# Designing a minibinder for a bacterial methyltransferase

The target is a bacterial methyltransferase, or one domain of it.

Target sequence: MTKAEIILWSKLKGKQLNGLKFRRQYGINNYVVDFYCPELRLAIEVDGDVHSYNSRINYDKQRQRDIEALGIKVLRYTNNDVIKNLEGVLNDIITTTSHSPPSQGGDKRKGK

Starting binder sequence: MLEERIARLLRKIVRIVRRYDPNAEVEFDVIGGNLGVAVDPSNERLWEKEIRDRLFAEIMRYAEEVKELLKEMRAQ

Co-folded model of the target and the binder:
Amino acid sequence: MTKAEIILWSKLKGKQLNGLKFRRQYGINNYVVDFYCPELRLAIEVDGDVHSYNSRINYDKQRQRDIEALGIKVLRYTNNDVIKNLEGVLNDIITTTSHSPPSQGGDKRKGK
Amino acid sequence: MLEERIARLLRKIVRIVRRYDPNAEVEFDVIGGNLGVAVDPSNERLWEKEIRDRLFAEIMRYAEEVKELLKEMRAQ
């Protein structure tokens, strides 16, 4: 577990972020994501740049497309994003969660 | 019955996860007919990528069977 993953989990666990429950590992098809919010179908990934970044870019784009085709939104952050700009990461997650995405029949204000 | 076959496969997945981490929490959801498996580790062992990847490789075979049974249920 990386330092960045520890830091981010410390802010996601226990429903600390907008009362949302996050899980630490989620597998679907051939993919495993670092953090997952089932309520919003939201995956969060913390990438380490420990390998050649360019050789990873195409694989990451295909993987993200496959996951998003399943109806799961993916937010991706670098280790540096989390370590040096945790507030920005958390705000970005909050903004994504406060955007009222079309969930299963969820807009009751138009139920007339 | 398809529901009982699915339940048996889900219990198999839980048993496999529990071999790696006896106190892990396991939850399932279905997204677009695919079985999603959430594992909430009780210890740090499953944070190791090799161990995590081995676990998920082992359970994904059964998750694929669940996916096929879910297709059959919707066709009925």
């Amino acid at each position: 577990m990386t330092k960045a993953e520890i830091i981010l989990w410390s802010k996601l666990k226990g429903k600390q972020l907008n009362g949302l429950k996050f899980r630490r590992q989620y597998g679907i098809n051939n993919y495993v994501v670092d953090f997952y919010c089932p309520e919003l179908r939201l995956a969060i990934e913390v990438d380490g740049d420990v390998h050649s970044y360019n050789s990873r870019i195409n694989y990451d784009k295909q993987r993200q497309r496959d996951i998003e085709a399943l109806g799961i939104k993916v937010l991706r952050y670098t280790n540096n994003d989390v370590i040096k700009n945790l507030e920005g990461v958390l705000n970005d997650i909050i903004t994504t969660t406060s955007h009222s995405p079309p969930s299963q029949g969820g807009d009751k204000r138009k139920g007339k | 019955m398809l529901e009982e076959r699915i339940a048996r496969l889900l219990r198999k997945i839980v048993r496999i996860v529990r071999r790696y981490d006896p106190n892990a929490e396991v939850e399932f959801d279905v997204i677009g007919g695919n079985l999603g498996v959430a594992v909430d580790p009780s210890n740090e062992r499953l944070w190791e990528k090799e161990i995590r990847d081995r676990l998920f490789a082992e359970i994904m075979r059964y998750a694929e069977e669940v996916k096929e049974l879910l297709k059959e249920m919707r066709a009925q």

Every structure and binding outcome here comes from computation, and none has been measured.

## The strands and their neighboring loops

What's the binding verdict on the binder mutations E27K and L35E?

Unfavorable: predicted binding is far weaker than for the parent, the best design so far. Binder Glu27 forms a salt bridge with target Arg23, which lysine would be expected to repel. Binder Leu35 only grazes the target. The variant has no reliable pose, and either mutation could be responsible.

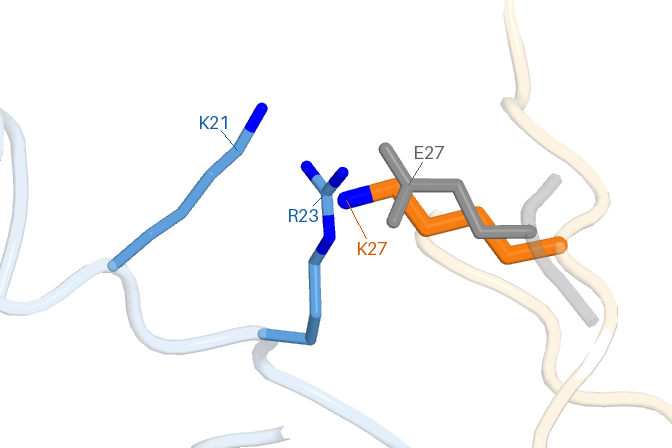
E27K overlaid on the parent's pose near target Lys21 and Arg23, with the old side chain gray, the new one orange and target residues blue. Each close-up shows one of several predicted models, with close polar atoms joined by dashes; a bond that most other predictions lack is treated as absent in the text.

Does the variant with G32N, E48S and M60A enhance binding?

Yes, it enhances predicted binding and becomes the parent. Binder Asn32 hydrogen bonds to the backbone of target Leu70, where glycine makes no lasting contact. Binder Ser48 merely brushes target Met1, and Ala60 gives up methionine's packing against target Gly27.

Elsewhere, binder Ile31 trades target Leu70 for Tyr26 and Tyr36, while target Arg23 gains a salt bridge to binder Asp29 and loses those to Glu25 and Asp40. The new hydrogen bond and aromatic packing may help, but no single mutation can take the credit.

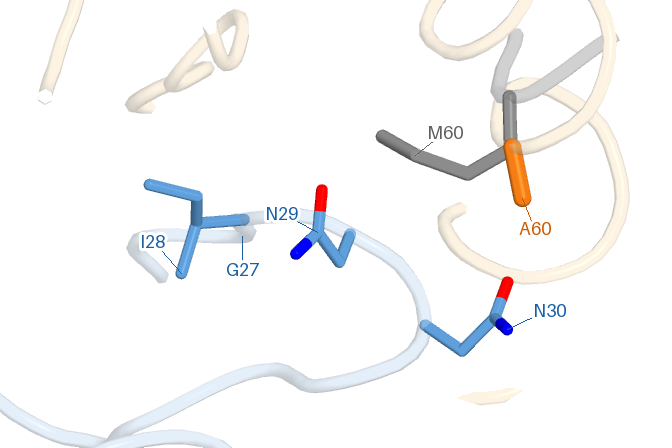
M60A beside target Gly27, Ile28, Asn29 and Asn30.

Does the variant with V26D and D53V lose or gain affinity?

It loses a great deal of predicted affinity and cannot be placed reliably. Binder Val26 has no persistent target contact, and Asp53 only skims target Val32, so contacts do not explain the loss. Aspartate suits strands less well than valine and may unsettle the fold.

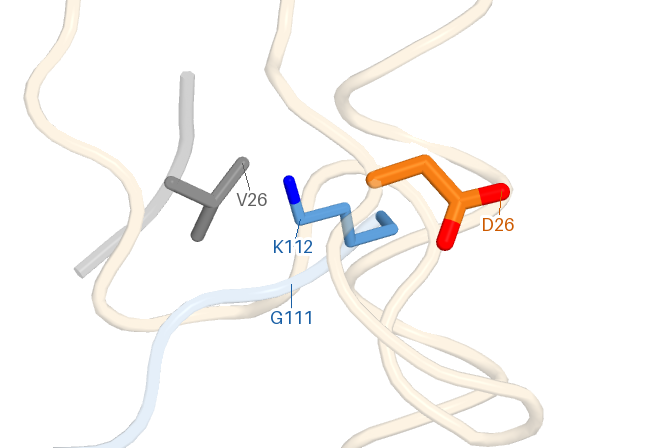
V26D overlaid on the parent's pose, with target Gly111 and Lys112.

Is W47E with K49R an upgrade over the parent?

No, it's a predicted downgrade. Binder Glu47 keeps the backbone hydrogen bond to target Met1 and adds a salt bridge to Arg24, but loses tryptophan's packing against Gln25. Binder Lys49 pairs with target Glu5 and Asp34, whereas arginine sits near the like charge of target Arg56. Keeping a positive charge does not guarantee keeping its partners.

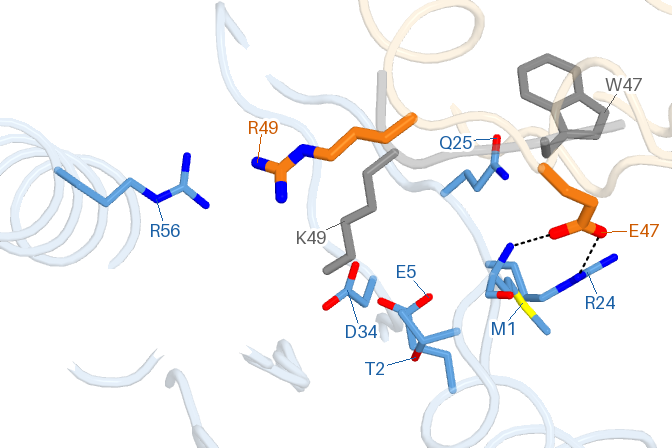
W47E and K49R among target Met1, Glu5, Arg24, Gln25, Asp34 and Arg56.

Would N32G, A38G and F56H likely compromise the binder's hold?

Yes, the predicted hold is far weaker, with no dependable pose. The mutations replace binder Asn32, which bonds to target Leu70; Ala38, which rests against target Arg23; and Phe56, which covers target Gln25, Gly27 and Val32. The flexible glycines may also loosen the loop and second strand.

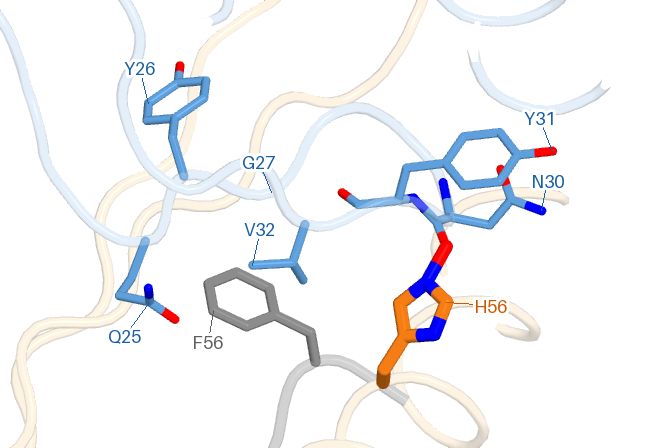
F56H near target Gln25, Gly27, Asn30 and Val32.

Does the variant with A38S and E44Y bind less or more avidly?

Less avidly, by prediction. Binder Ser38 still lies against target Arg23. Binder Tyr44 packs against target Met1 and Ile6, but lacks glutamate's salt bridge to Arg24 and backbone hydrogen bond to Met1. Binder Asp29 and Ile31 also lose contacts, so the new packing seems insufficient compensation.

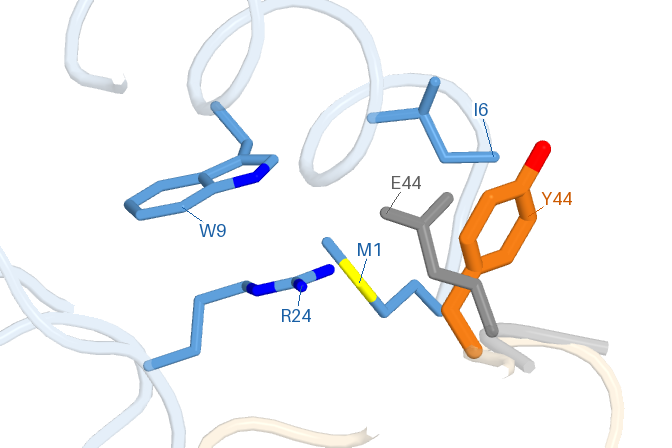
E44Y with target Met1, Ile6, Trp9 and Arg24.

## The helices and the second strand

What's the binding verdict on A7L with F56H?

Indifferent: predicted binding shows no real change, and the parent stays. Binder position 7 has no stable target contact either way. Binder His56 keeps the packing against target Val32 and exchanges phenylalanine's other contacts for a hydrogen bond to the backbone of target Gln25. Histidine appears tolerable, which casts suspicion on the glycines in the earlier F56H variant.

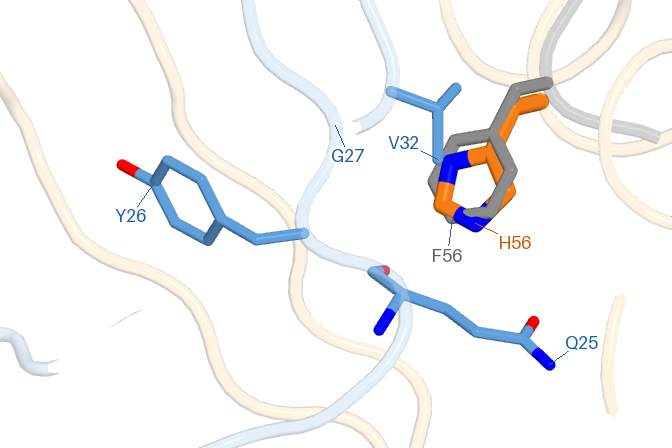
F56H beside target Gln25, Tyr26, Gly27 and Val32.

Does the variant with N34D, A38Y and S48Y enhance binding?

No, it sharply reduces predicted binding and leaves the pose uncertain. In the parent, Asn34 lies against target Ile28 and Asn29, Ala38 meets target Arg23, and Ser48 hardly reaches target Met1. Tyrosine may be too bulky for alanine's place, though the added charge at binder position 34 could also matter.

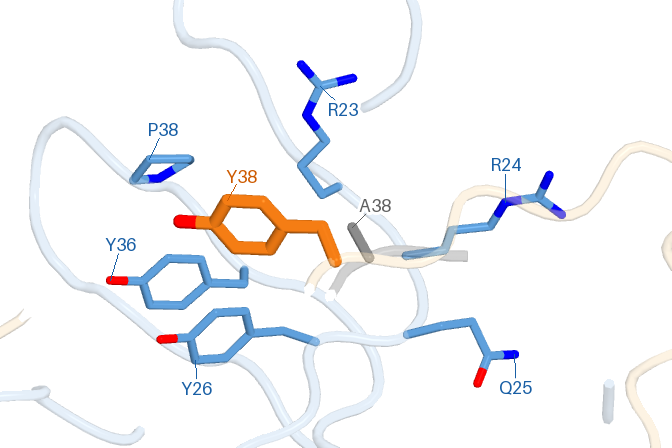
A38Y among target Arg23, Tyr26, Tyr36 and Pro38.

Is affinity lost or gained with F28W and V39N?

Much of the predicted affinity is lost, and no clear pose emerges. Binder Phe28 has no regular target partner, but Val39 pairs backbone to backbone with target Gln25. Asparagine has the same backbone groups, yet it favors strands less and may position them poorly.

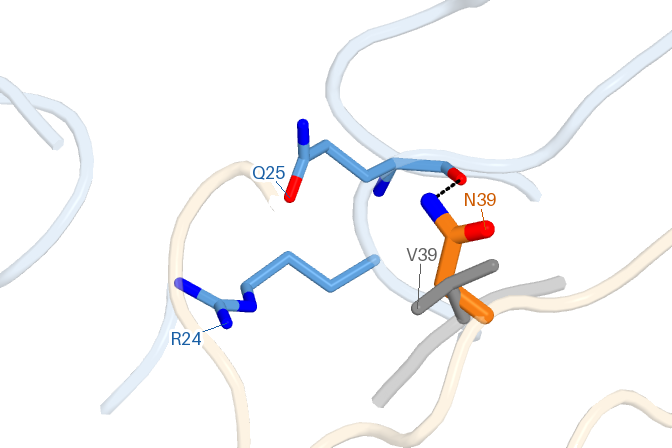
V39N next to target Arg24 and Gln25.

Is V39H with K49R an upgrade for binding?

No, it's a large predicted downgrade, without a trustworthy pose. The mutations affect both the backbone pairing with target Gln25 and the lysine that bridges target Glu5 and Asp34. Both replacements of binder Val39 fare badly, suggesting a preference for a compact, strand-forming hydrophobic residue, although neither is tested alone.

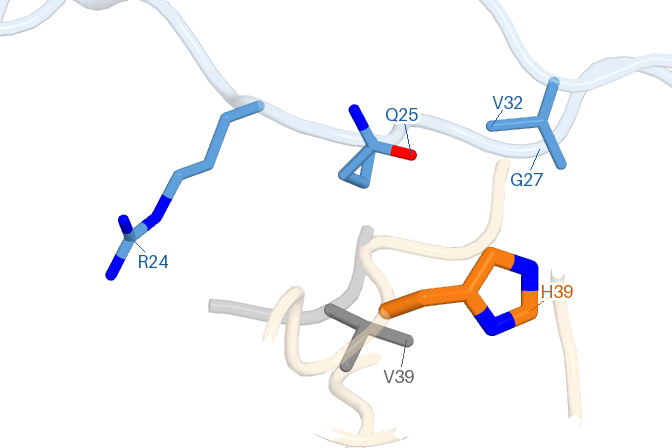
V39H with target Arg24, Gln25, Gly27 and Val32.

## Around target Met1 and Arg24

Would R19E with W47E likely compromise the hold on the target?

Yes, the modelled hold weakens. Binder position 19 stays out of regular contact. Binder Glu47 again keeps its backbone bond to target Met1 and swaps packing against Gln25 for a salt bridge to Arg24. Binder Asp29, Asn32 and Asn34 each lose a contact. Both W47E variants fall short, hinting that tryptophan serves better, though each carries another mutation.

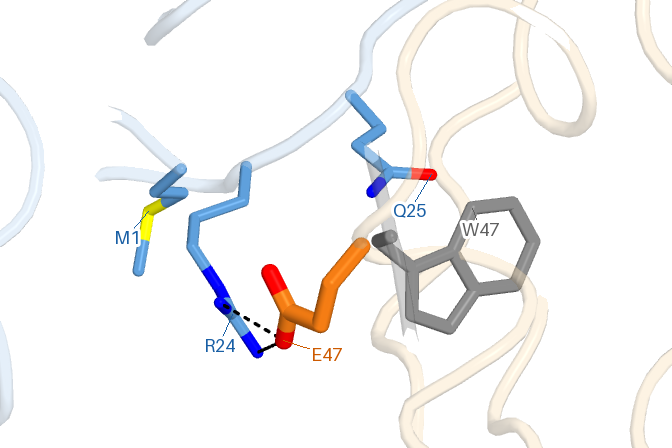
W47E beside target Met1, Arg24 and Gln25.

Does the variant with D40T and S48Y bind less or more avidly than the parent?

It is predicted to bind less avidly. Binder Asp40 forms a salt bridge with target Arg24, which neutral threonine only grazes. Binder Tyr48 finds no lasting partner, and Ile31 and Glu44 lose some packing. The missing charge pair is a plausible cause.

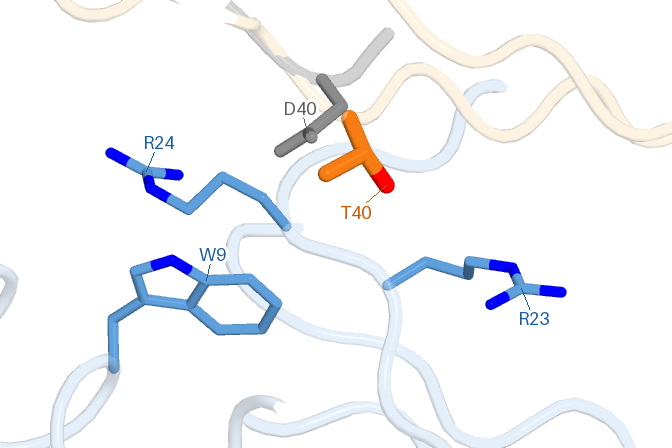
D40T near target Trp9, Arg23 and Arg24.

## Across the target's strands

What's the binding verdict on L10R, R52K and F56E?

Unfavorable: computed binding is far weaker. Binder Lys52 keeps arginine's partners and adds a salt bridge to target Glu5. Binder Glu56 leaves target Gln25 and Gly27, stays on Val32 and reaches Asn30, Tyr31, Tyr59 and Arg63.

Meanwhile, binder Glu27 loses its bridge to target Lys21, and Asp29 loses its bonds to target Arg23 and Tyr26. The binder may shift at its first strand's expense, or its Arg10, which has no stable target contact, may disturb the fold. New contacts alone do not make a better design.

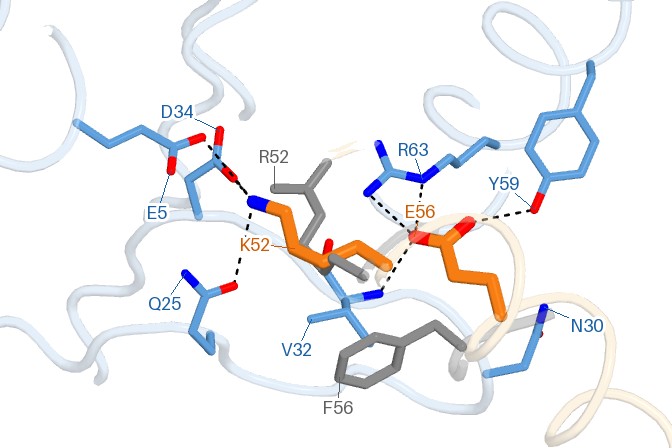
F56E and R52K, with the parent overlaid on the new pose, near target Glu5, Val32, Asp34, Tyr59 and Arg63.

Does the variant with I31S and F56W enhance binding?

No, it greatly reduces predicted binding. Binder Ile31 nestles among target Tyr26, Ile28, Tyr36 and Ile72, a hydrophobic patch that small, polar serine fails to engage. Neighboring binder Asn32 and Asn34 lose their contacts too. Binder Trp56 retains target Gly27 and Val32 but not Gln25. The vacated patch is the likelier cause, though it is not isolated.

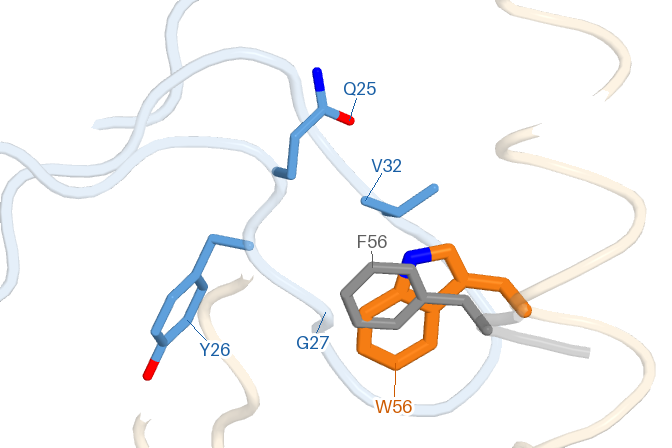
F56W beside target Gln25, Tyr26, Gly27 and Val32.

Does the binder lose or gain affinity with G36K and R52L?

Predicted affinity falls steeply, and the pose is unresolved. Binder Gly36 lightly touches target Tyr26, Gly27 and Ile28, perhaps leaving no room for lysine. Leucine also cannot reproduce the salt bridge from binder Arg52 to target Asp34.

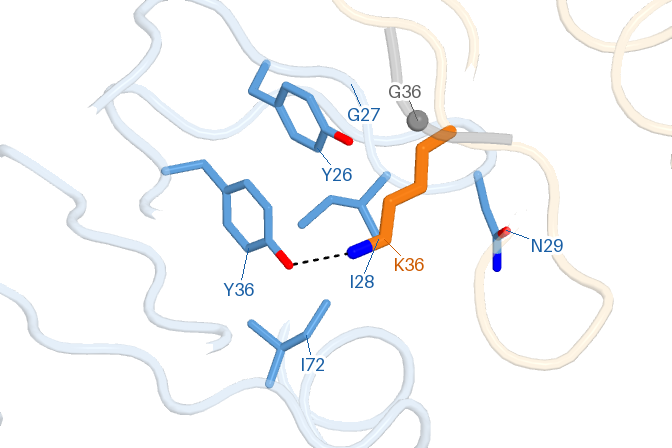
G36K among target Tyr26, Gly27, Ile28, Tyr36 and Ile72.

Are E27L, L35W and D40W together an upgrade?

No, they're a severe predicted downgrade, with no convincing pose. Binder Glu27 pairs with target Lys21 and Arg23, and Asp40 with target Arg24. Hydrophobic replacements cannot balance those positive charges. Tryptophan also adds bulk at binder position 35, where leucine scarcely meets the target.

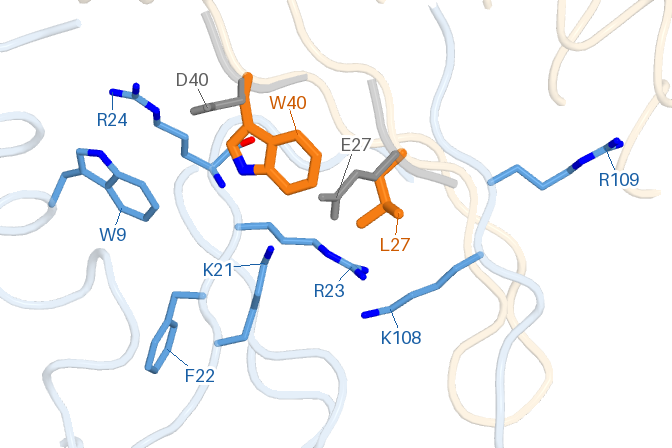
D40W and E27L overlaid on the parent's pose near target Trp9, Lys21, Arg23 and Arg24.

## Behind the binding face

Would I6D with F28E likely compromise the binder's hold?

Yes, the predicted hold is much weaker. Neither position contacts the target consistently before or after, yet binder Lys49 loses its salt bridges to target Glu5 and Asp34. Replacing hydrophobic residues with acids may disrupt the core that supports the interface.

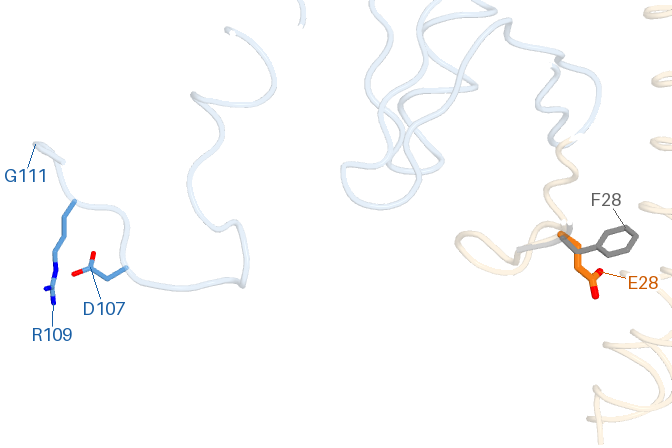
F28E with target Asp107, Arg109 and Gly111.

Does the variant with I51V and Y62F bind less or more avidly?

More avidly in the prediction, so both mutations are kept. They lie in the binder's second helix and make no persistent target contact in either form, so contacts do not explain the gain. Trimming a carbon and a hydroxyl may improve the binder's own packing.

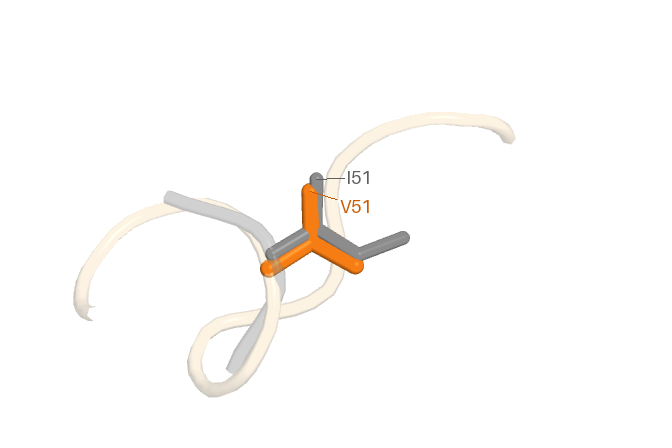
I51V, with no target residue close enough to be drawn.

## The whole interface

The best design carries G32N, E48S, I51V, M60A and Y62F. It is predicted to bind far better than the starting design, with a confidently modelled interface.

Final binder sequence: MLEERIARLLRKIVRIVRRYDPNAEVEFDVINGNLGVAVDPSNERLWSKEVRDRLFAEIARFAEEVKELLKEMRAQ

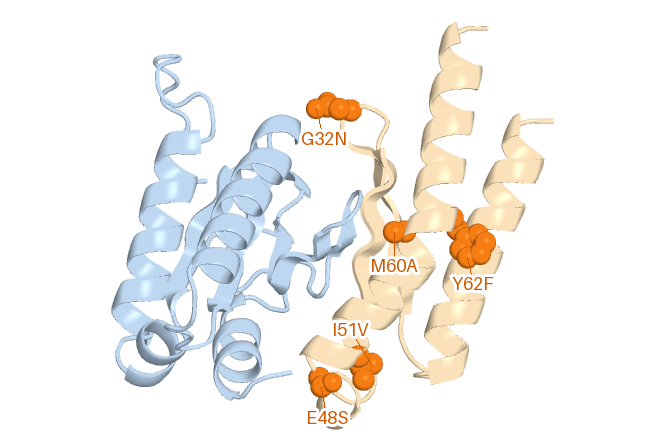
The final complex, with the target pale blue, the binder pale orange and side chains that differ from the start as orange spheres.

The predictions favor a binder that pairs its backbone with the target's strand, through Val37 to target Gly27 and Val39 to target Gln25. Valine at binder position 39 and small residues at 36 and 38 appear to suit this pairing. Hydrophobic binder Ile31 covers the patch around target Tyr26 and Ile72, while binder Asn32 bonds to the backbone of target Leu70. Binder Trp47 and Phe56 supply aromatic packing around target Gln25, with histidine apparently tolerated at 56.

They also favor matched charges: acids at binder positions 27, 40 and 44 facing target Lys21, Arg23 and Arg24, and binder Lys49 and Arg52 facing the acidic site of target Glu5 and Asp34.

Because the mutations come in groups, these preferences remain inferences. The predictions argue against removing those charge pairs, crowding the paired strand, making binder position 31 small and polar, or putting charges in place of hydrophobic residues that probably support the fold.